# Mutations in an antibody Fv against a bacterial acyl carrier protein

Target, a bacterial acyl carrier protein: MSKKIFKTIELHGSKSGEISLCNLSNPYGIGSSDILSIGVALKKESGIDWKVHIPYENLKDLITALQEIEKNNT

Starting Fv: VH: QVQLVQSGAEVKKPGSSVKVSCKASGYNFNDFAYSWVRQAPGQGLEWIGGIDLEDNTINYNAKFQGRVTITVDKSTTTAYMELSSLRSEDTAVYFCARSAPDFDFTLMAVWGQGTTVTVSS VL: DIQMTQSPSSLSASVGDRVTITCKASQSIGNWLAWYQQKPGKAPKFLIYAASNRDSGVPDRFSGSGSGTDFTLTISSLQPEDFATYFCQQNYSNSPTFGQGTKLEIK

A model of the two together, with the target as the first chain:
């Protein structure tokens, strides 16, 4: 399994926390499709505390939902 | 504080082996990946191999395949690189490096101080 | 192996100058390119990942750009501490390779 980071974002309200966005290759074994990993670290120097895997097939729908949430809550 | 501390300088004869250690501190050792990189005098950087402790995969540069072994000791949070059948062209500074959070061994975010290995007759 | 070729091999510049270092990959590597800084007798220091993202604590005067095969590191206003050797490195494959380095010297 190979991990390639796209971007990190400072975790608002934390001292050194971050959100990480990375590509995972072969997440479920050789030949499995790449997946997006969204990680959260409360202290980036200590490593990732939580992560979720989002299939790229869901990405369009997720972006649309997040845009609606942003409009309605900001 | 995140830190990688390497073992001291080595002087070796051709045909022998060297084992360099890399002691990690200040973070969760098992959550990261590690690489070994060398630099011959006045030369650039050459990747030797890496290990990802998250899935226990090891990759070696084909140039070193058969002569290099990368291991870890999780109880002492120490990574090791052993290079056998040494030649004079293996004279270099050997670095260990740790991945960034959520990266694999191919991105080297934190580096040890280096270990000078001199191979001479 | 993916060969990384840097240009120039060395350059001389003055404090305050804008400098540009280029890196060319022998095949497309997307944006999976990193930059490192190394001072004499020291380990390399991680600067930039994914072609254009600065590591935490890296000054704004460092910027990276490019995708595919052609990449650039720019230092917009050189400071005394920036005189060093710079390496690009591809992390597209599981066998990372470095450029030969670019030595940046004080004029």
């Amino acid at each position: 399994m190979s991990k390639k980071i796209f971007k990190t974002i400072e975790l608002h309200g934390s001292k050194s926390g971050e959100i990480s966005l990375c590509n995972l290759s072969n997440p479920y074994g050789i030949g499995s499709s790449d997946i997006l990993s969204i990680g959260v670290a409360l202290k980036k120097e200590s490593g990732i505390d939580w992560k979720v895997h989002i299939p790229y097939e869901n990405l369009k729908d997720l972006i649309t939902a997040l845009q609606e949430i942003e409009k309605n809550n900001t | 504080q995140v830190q990688l501390v390497q073992s001291g300088a080595e002087v070796k004869k051709p045909g022998s082996s060297v084992k360099v250690s890399c002691k990690a501190s200040g973070y969760n050792f098992n959550d990261f990946a590690y690489s070994w990189v060398r630099q011959a005098p006045g030369q650039g950087l050459e990747w030797i191999g890496g290990i990802d402790l998250e899935d226990n995969t090891i990759n070696y540069n084909a140039k070193f395949q058969g002569r290099v072994t990368i291991t870890v000791d999780k109880s002492t949070t120490t990574a090791y690189m052993e290079l056998s059948s040494l030649r004079s062209e293996d004279t270099a500074v050997y670095f260990c490096a740790r991945s960034a959070p959520d990266f694999d061994f191919t991105l080297m975010a934190v580096w040890g101080q280096g270990t000078t290995v001199t191979v001479s007759s | 192996d993916i060969q990384m070729t840097q240009s120039p091999s060395s350059l001389s510049a003055s404090v305050g100058d804008r400098v540009t270092i280029t890196c060319k990959a022998s095949q497309s590597i997307g944006n999976w390119l990193a930059w490192y800084q190394q001072k004499p007798g020291k380990a390399p220091k991680f600067l930039i990942y994914a072609a254009s993202n600065r590591d935490s604590g890296v000054p704004d005067r460092f910027s990276g750009s490019g995708s595919g095969t052609d990449f650039t590191l720019t230092i917009s206003s050189l400071q005394p501490e920036d005189f060093a050797t710079y390496f690009c490195q591809q992390n597209y494959s599981n066998s990372p390779t470095f450029g030969q380095g670019t030595k940046l010297e004080i004029k």

Binder residues are marked HC (heavy chain) or LC (light chain), and unmarked residues belong to the target. Numbering runs sequentially along each chain.

The site spans the target's N-terminal stretch, M1 to T8, the strand bearing S20, and the segment from K44 to K51. It mixes lysines with the nonpolar I5, F6 and I48. Nothing here is measured: structures and effects on binding are all computed.

## HC F32Y and LC W32L

Q: Does HC F32Y with LC W32L do anything to binding at all?

A: Yes, it is predicted to weaken it. In the starting Fv, HC F32 rests against S46 and G47, while LC W32 covers K4, I5 and F6. Tyrosine adds a hydroxyl, and leucine offers less surface than tryptophan. The variant cannot be placed reliably on the target, so contacts cannot show which matters. The start remains the parent sequence, the best so far.

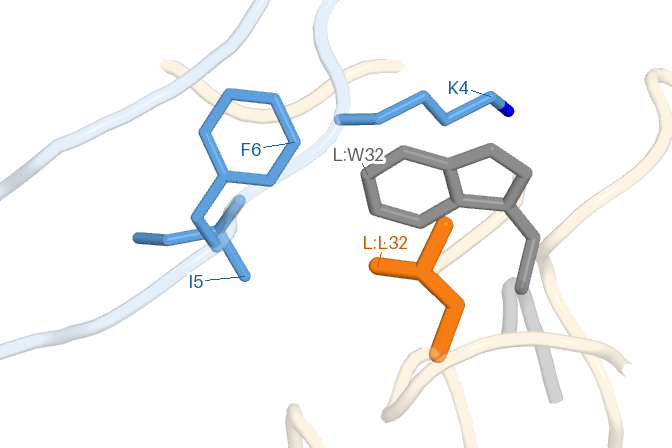
LC W32L beside K4, I5 and F6, with the old side chain gray, the new one orange and target residues blue. Only one of the repeated predictions is pictured each time, with dashes for its possible hydrogen bonds; only those that persist from model to model count as bonds in the text.

## HC D31K/T57E

Q: Could HC D31K/T57E weaken the interaction with the target?

A: Unlikely; it is expected to strengthen it. In CDR-H1, HC D31 only grazes S46, whereas lysine lies against G47 and hydrogen-bonds to the I48 backbone. In CDR-H2, HC T57 has no lasting contact, whereas glutamate bonds to the M1 backbone. The longer reach of either side chain may explain the gain. This variant becomes the parent sequence.

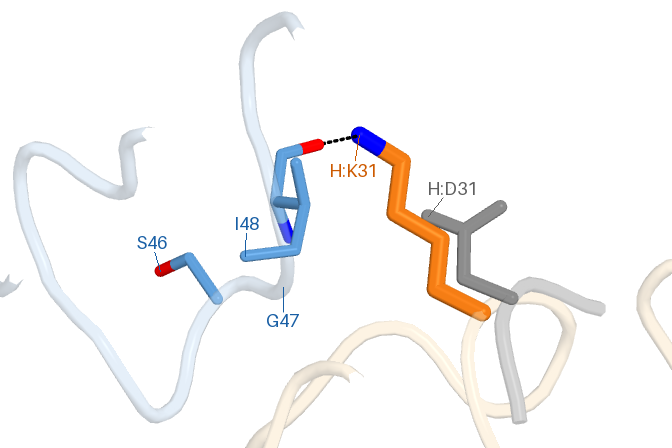
HC D31K beside S46, G47 and I48.

## HC D102G and LC W32M

Q: How does HC D102G with LC W32M look for binding?

A: Poor; predicted binding deteriorates. HC D102, in CDR-H3, pairs with K3, hydrogen-bonds to S20 and touches I48. Glycine removes that side chain and may loosen the loop, while methionine lacks the flat ring that LC W32 lays over K4 to F6. No dependable complex emerges, so these reasons are tentative. Neither mutation is kept.

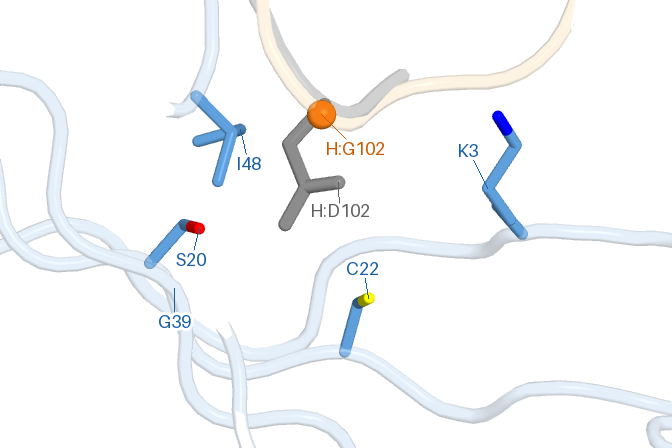
HC D102G near K3, S20 and I48.

## HC D102I/F103A

Q: Does HC D102I/F103A do anything to binding?

A: Yes, it strengthens it in the model. Isoleucine gives up the aspartate's polar bonds but nestles among I5, S20, C22 and I48, a largely nonpolar patch. HC A103 still reaches I5 without a ring, and HC D52 picks up a salt bridge to K3. Either mutation could be responsible, and both enter the parent sequence.

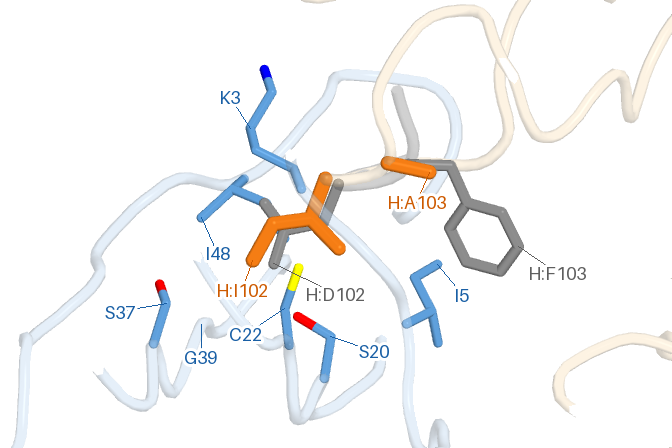
HC D102I/F103A near K3, I5, S20, C22 and I48.

## HC Y27N/F32A

Q: Could HC Y27N/F32A weaken the interaction?

A: Yes, it is predicted to. HC position 27 makes only glancing contact either way, but alanine loses the hold of HC F32 on E45 and G47. The bond from HC K31 to I48 also goes, as does packing by HC V2 and HC P101. The ring may support this whole edge, and new contacts from HC N28 to S46 apparently fail to compensate. The parent sequence stays.

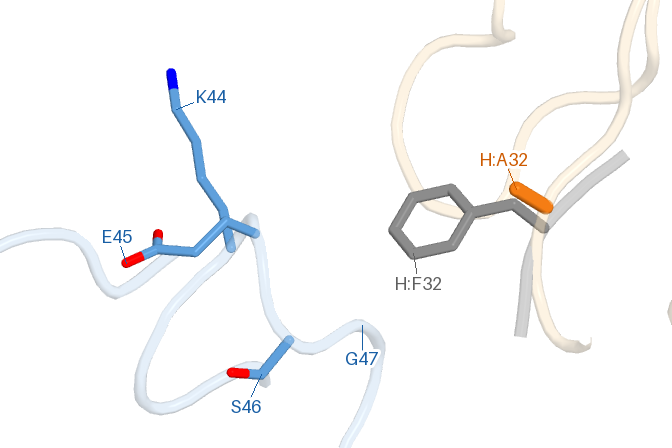
HC F32A beside K44, E45, S46 and G47.

## HC F32Y/A103E

Q: How does HC F32Y/A103E look for binding?

A: Very poor; computed binding deteriorates sharply. Glutamate puts a charge where HC A103 meets the nonpolar I5, and tyrosine adds a hydroxyl to the ring lying on E45 and G47. Burying either polar group could be costly, though there is no trustworthy structure to check. Both are dropped.

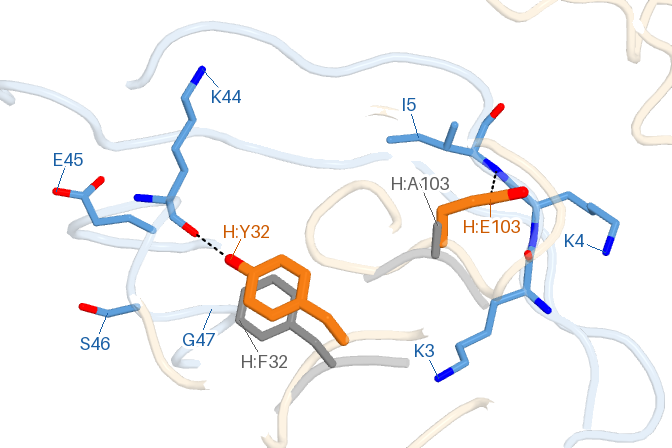
HC F32Y/A103E with target residues K3 to I5 and K44 to G47.

## HC D104T and LC Y49L

Q: Does HC D104T with LC Y49L affect binding at all?

A: Yes, it is expected to weaken it. HC D104 hydrogen-bonds to the K3 backbone and forms a salt bridge with K4; threonine merely leans on K3. The framework residue LC Y49 covers I5 and K7 and hydrogen-bonds to T8; leucine keeps only I5. Both mutations remove polar anchors along one strand, which plausibly explains the loss. Neither is retained.

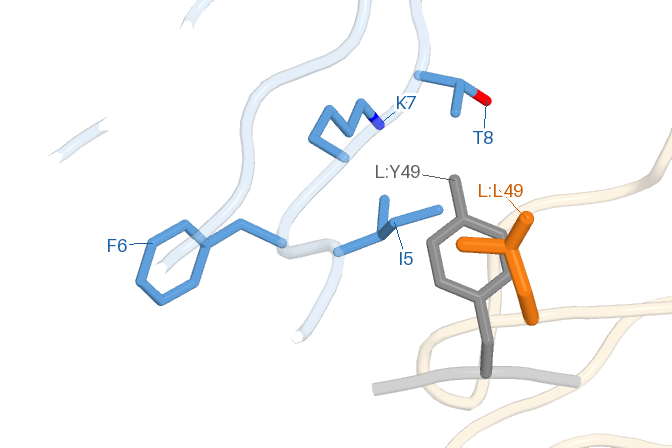
LC Y49L beside I5, F6, K7 and T8.

## HC R98K/I102D

Q: Could HC R98K/I102D weaken the interaction with the target?

A: Unlikely; the prediction is stronger binding. The restored aspartate leaves I5 but still touches C22 and I48, adding a hydrogen bond to S20 and a salt bridge to K51. At the base of CDR-H3, lysine loses the arginine's salt bridge to E45. Since swaps in both directions at HC position 102 accompany gains, the partner mutations may matter. This variant becomes the parent sequence.

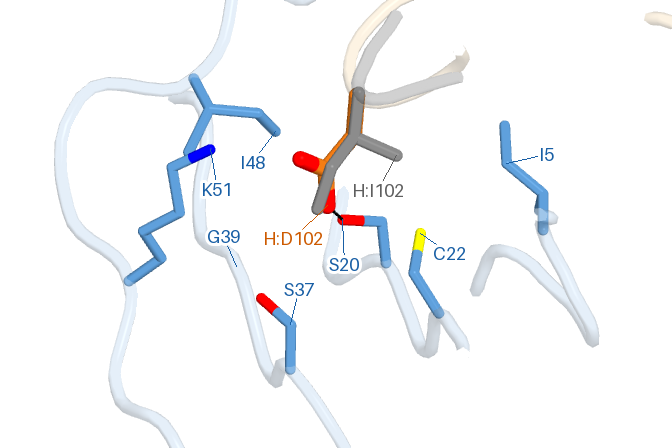
HC I102D near I5, S20, C22, I48 and K51.

## LC Y49Q/Y92Q

Q: How does LC Y49Q/Y92Q look for binding?

A: Poor; modelled binding declines. LC Q49 touches I5 but loses the tyrosine's contacts with K7 and T8. In CDR-L3, LC position 92 only brushes K4 before and after, making LC Y49Q the likelier cause. A new salt bridge from LC D55 to K44 seems insufficient, and the parent sequence stands.

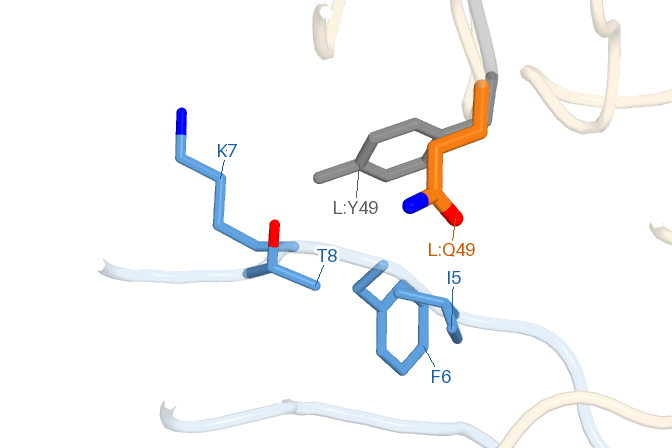
LC Y49Q beside I5, F6, K7 and T8.

## LC W32A/A50K

Q: Does LC W32A/A50K do anything to binding?

A: Yes, it is predicted to weaken it greatly. Alanine in CDR-L1 loses the tryptophan's grip on K4, I5 and F6. LC K50, in CDR-L2, does reach I5 and F6, but a flexible, positive side chain is probably a poor substitute on this lysine-rich strand. Farther off, HC K31 and HC D52 lose their salt bridges to D49 and K3. The variant is set aside.

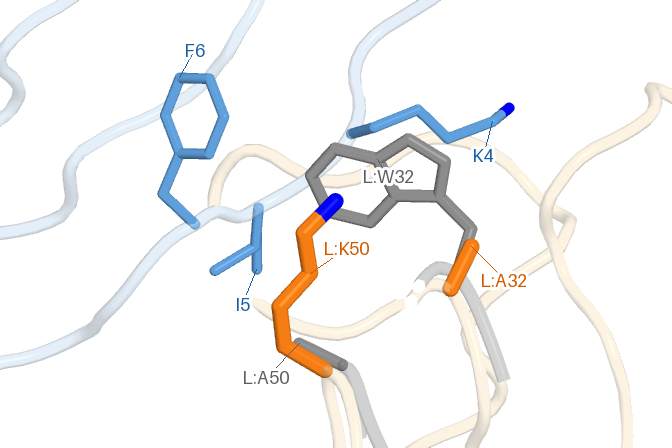
LC W32A/A50K beside K4, I5 and F6.

## HC D102N/F105Y

Q: Could HC D102N/F105Y weaken the interaction?

A: Unlikely; it is expected to stay similar. Asparagine keeps the S20 hydrogen bond and the I48 contact, and trades the K51 salt bridge for a hydrogen bond, suggesting that charge is dispensable here. Neither ring at HC position 105 engages the target steadily. The parent sequence is unchanged.

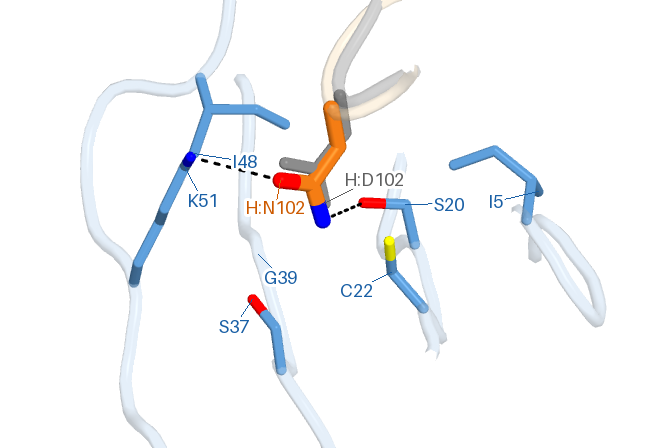
HC D102N near S20, I48 and K51.

## HC D102Q and LC Y49E

Q: How does HC D102Q with LC Y49E look for binding?

A: Poor; predicted binding falls. Glutamine hydrogen-bonds to S20 and S37 but gives up the link to K51. LC E49 keeps I5 and a bond to T8, yet loses K7 and the T8 backbone. Losses on either chain could account for the result, and neither mutation carries forward.

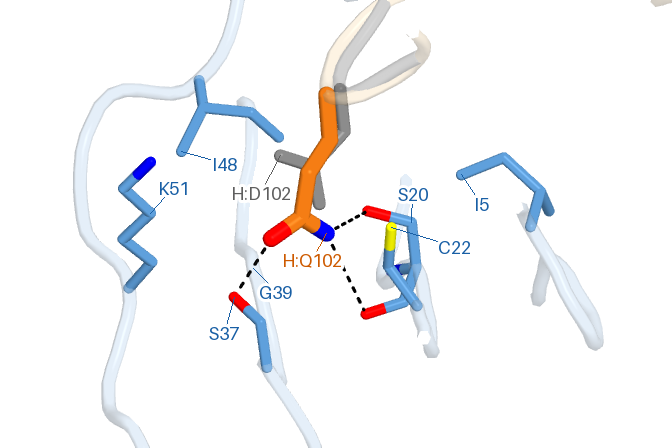
HC D102Q near S20, C22, S37, I48 and K51.

## HC D102I and LC W32E

Q: Does HC D102I with LC W32E change binding at all?

A: Yes, computed binding is far weaker. Isoleucine again swaps polar bonds for contact with I5, while LC E32 retains K4 but lets go of I5 and F6. Because HC D102I also appears in an improved variant, suspicion falls mainly on the missing tryptophan. The parent sequence stays.

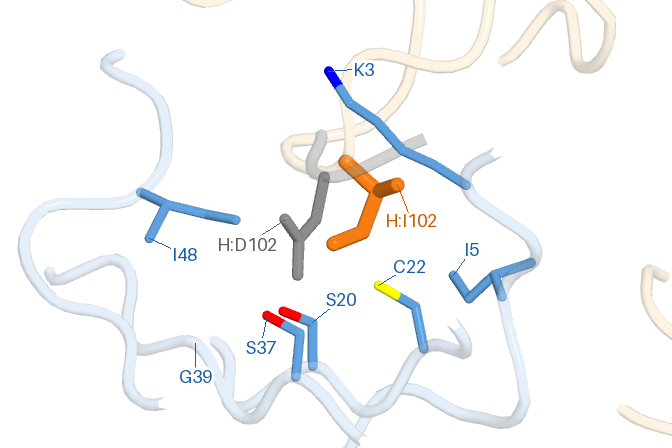
HC D102I near I5, S20, C22 and I48.

## HC E57V and LC N31I

Q: Could HC E57V with LC N31I weaken the interaction?

A: Unlikely; it is modelled as strengthening it. Valine gives up the hydrogen bond to the M1 backbone, and isoleucine just skims F6, where asparagine has no steady contact. These direct contacts hardly explain the gain. It may be indirect, as HC D55 now meets M1 and pairs with K3, and HC Y27 settles against S46. Both mutations join the parent sequence.

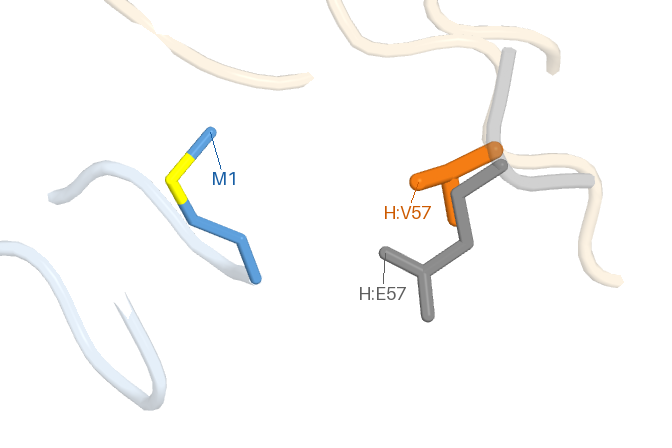
HC E57V beside M1.

## HC N28I/K98D

Q: How does HC N28I/K98D look for binding?

A: Poor; binding is expected to deteriorate. Isoleucine stays against S46 and makes a main-chain bond with E45, but loses the asparagine's bond to the S46 backbone. Aspartate drops the faint contact of HC K98 with E45 and may repel that glutamate. Neither is kept.

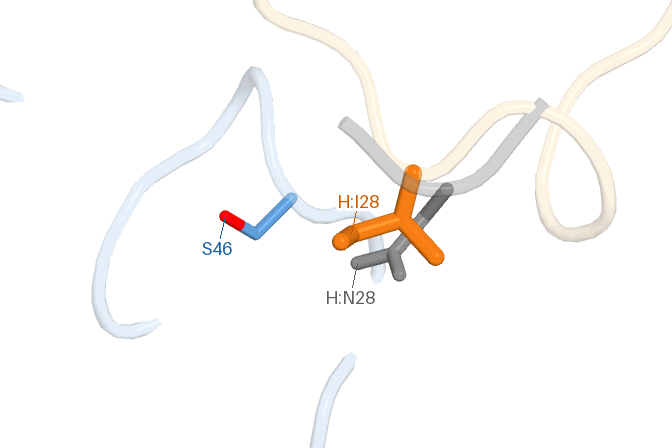
HC N28I beside S46.

## HC D52E/D104N

Q: Does HC D52E/D104N do anything to binding?

A: Yes, it weakens it in the prediction. The longer glutamate loses the salt bridge from HC D52 to K3, and asparagine loses the bonds from HC D104 to the K3 backbone. HC D55 also parts from K3. The fit around this lysine seems sensitive even to conservative changes. The parent sequence stands.

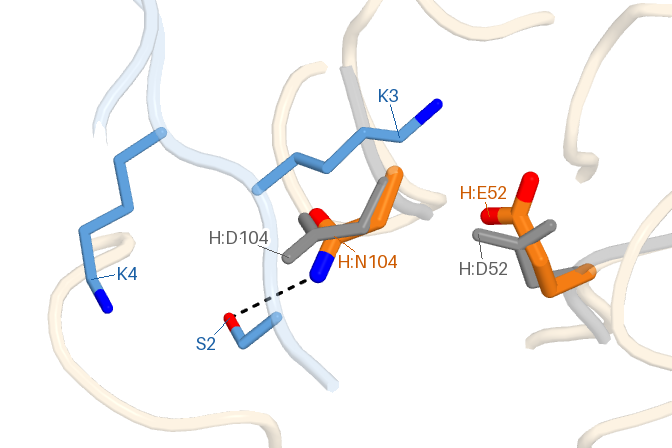
HC D52E/D104N beside S2, K3 and K4.

## HC K31S and LC W32Y

Q: Could HC K31S with LC W32Y weaken the interaction?

A: Yes, weaker binding is predicted. The short serine loses the lysine's contacts with G47 and the I48 backbone. Tyrosine still covers K4 and F6 but, unlike tryptophan, misses I5. Reduced reach at either position could be the cause, and both mutations are dropped.

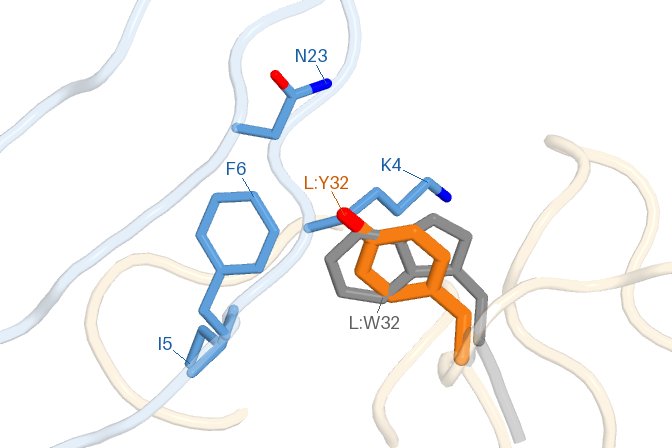
LC W32Y beside K4, I5, F6 and N23.

## The resulting design

The best design overall carries HC D31K/T57V/R98K/F103A and LC N31I. It is predicted to bind far better than the start, with a confidently modelled interface.

Its sequence: VH: QVQLVQSGAEVKKPGSSVKVSCKASGYNFNKFAYSWVRQAPGQGLEWIGGIDLEDNVINYNAKFQGRVTITVDKSTTTAYMELSSLRSEDTAVYFCAKSAPDADFTLMAVWGQGTTVTVSS VL: DIQMTQSPSSLSASVGDRVTITCKASQSIGIWLAWYQQKPGKAPKFLIYAASNRDSGVPDRFSGSGSGTDFTLTISSLQPEDFATYFCQQNYSNSPTFGQGTKLEIK

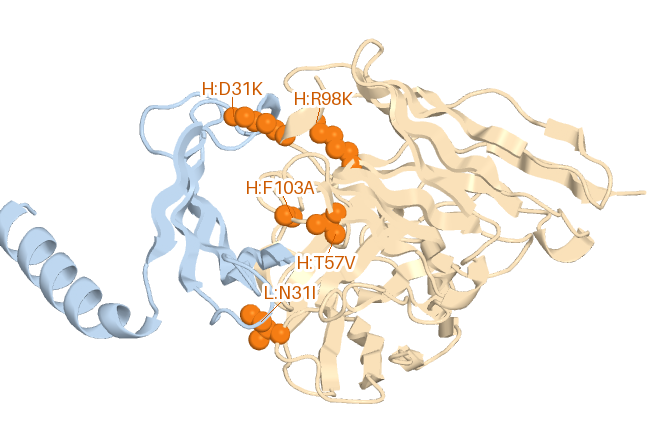
The whole final complex, with the target pale blue, the binder pale orange and side chains that differ from the start as orange spheres.

## What this target wants from a binder

Every variant changes two positions, so single-residue preferences are inferences. Along K4 to T8, the predictions favor large aromatics: LC W32 across K4, I5 and F6, and LC Y49 to combine packing with hydrogen bonds to T8. Around K3 they favor acidic side chains, with HC D52, HC E54 and HC D55 meeting its charge and HC D104 holding its backbone. Near S46 to I48 they favor the long HC K31, the ring of HC F32 and the amide of HC N28.

HC position 102 is more tolerant: aspartate links S20 and K51, but asparagine and isoleucine also appear in variants that hold level or improve. A small nonpolar residue suffices at HC position 103, against I5.

The predictions argue against replacing LC W32, LC Y49 or HC F32, and against altering the aspartates around K3. Glycine at HC position 102, acids at HC positions 98 and 103, and lysine at LC position 50 appear only in variants predicted to bind worse, and are best avoided.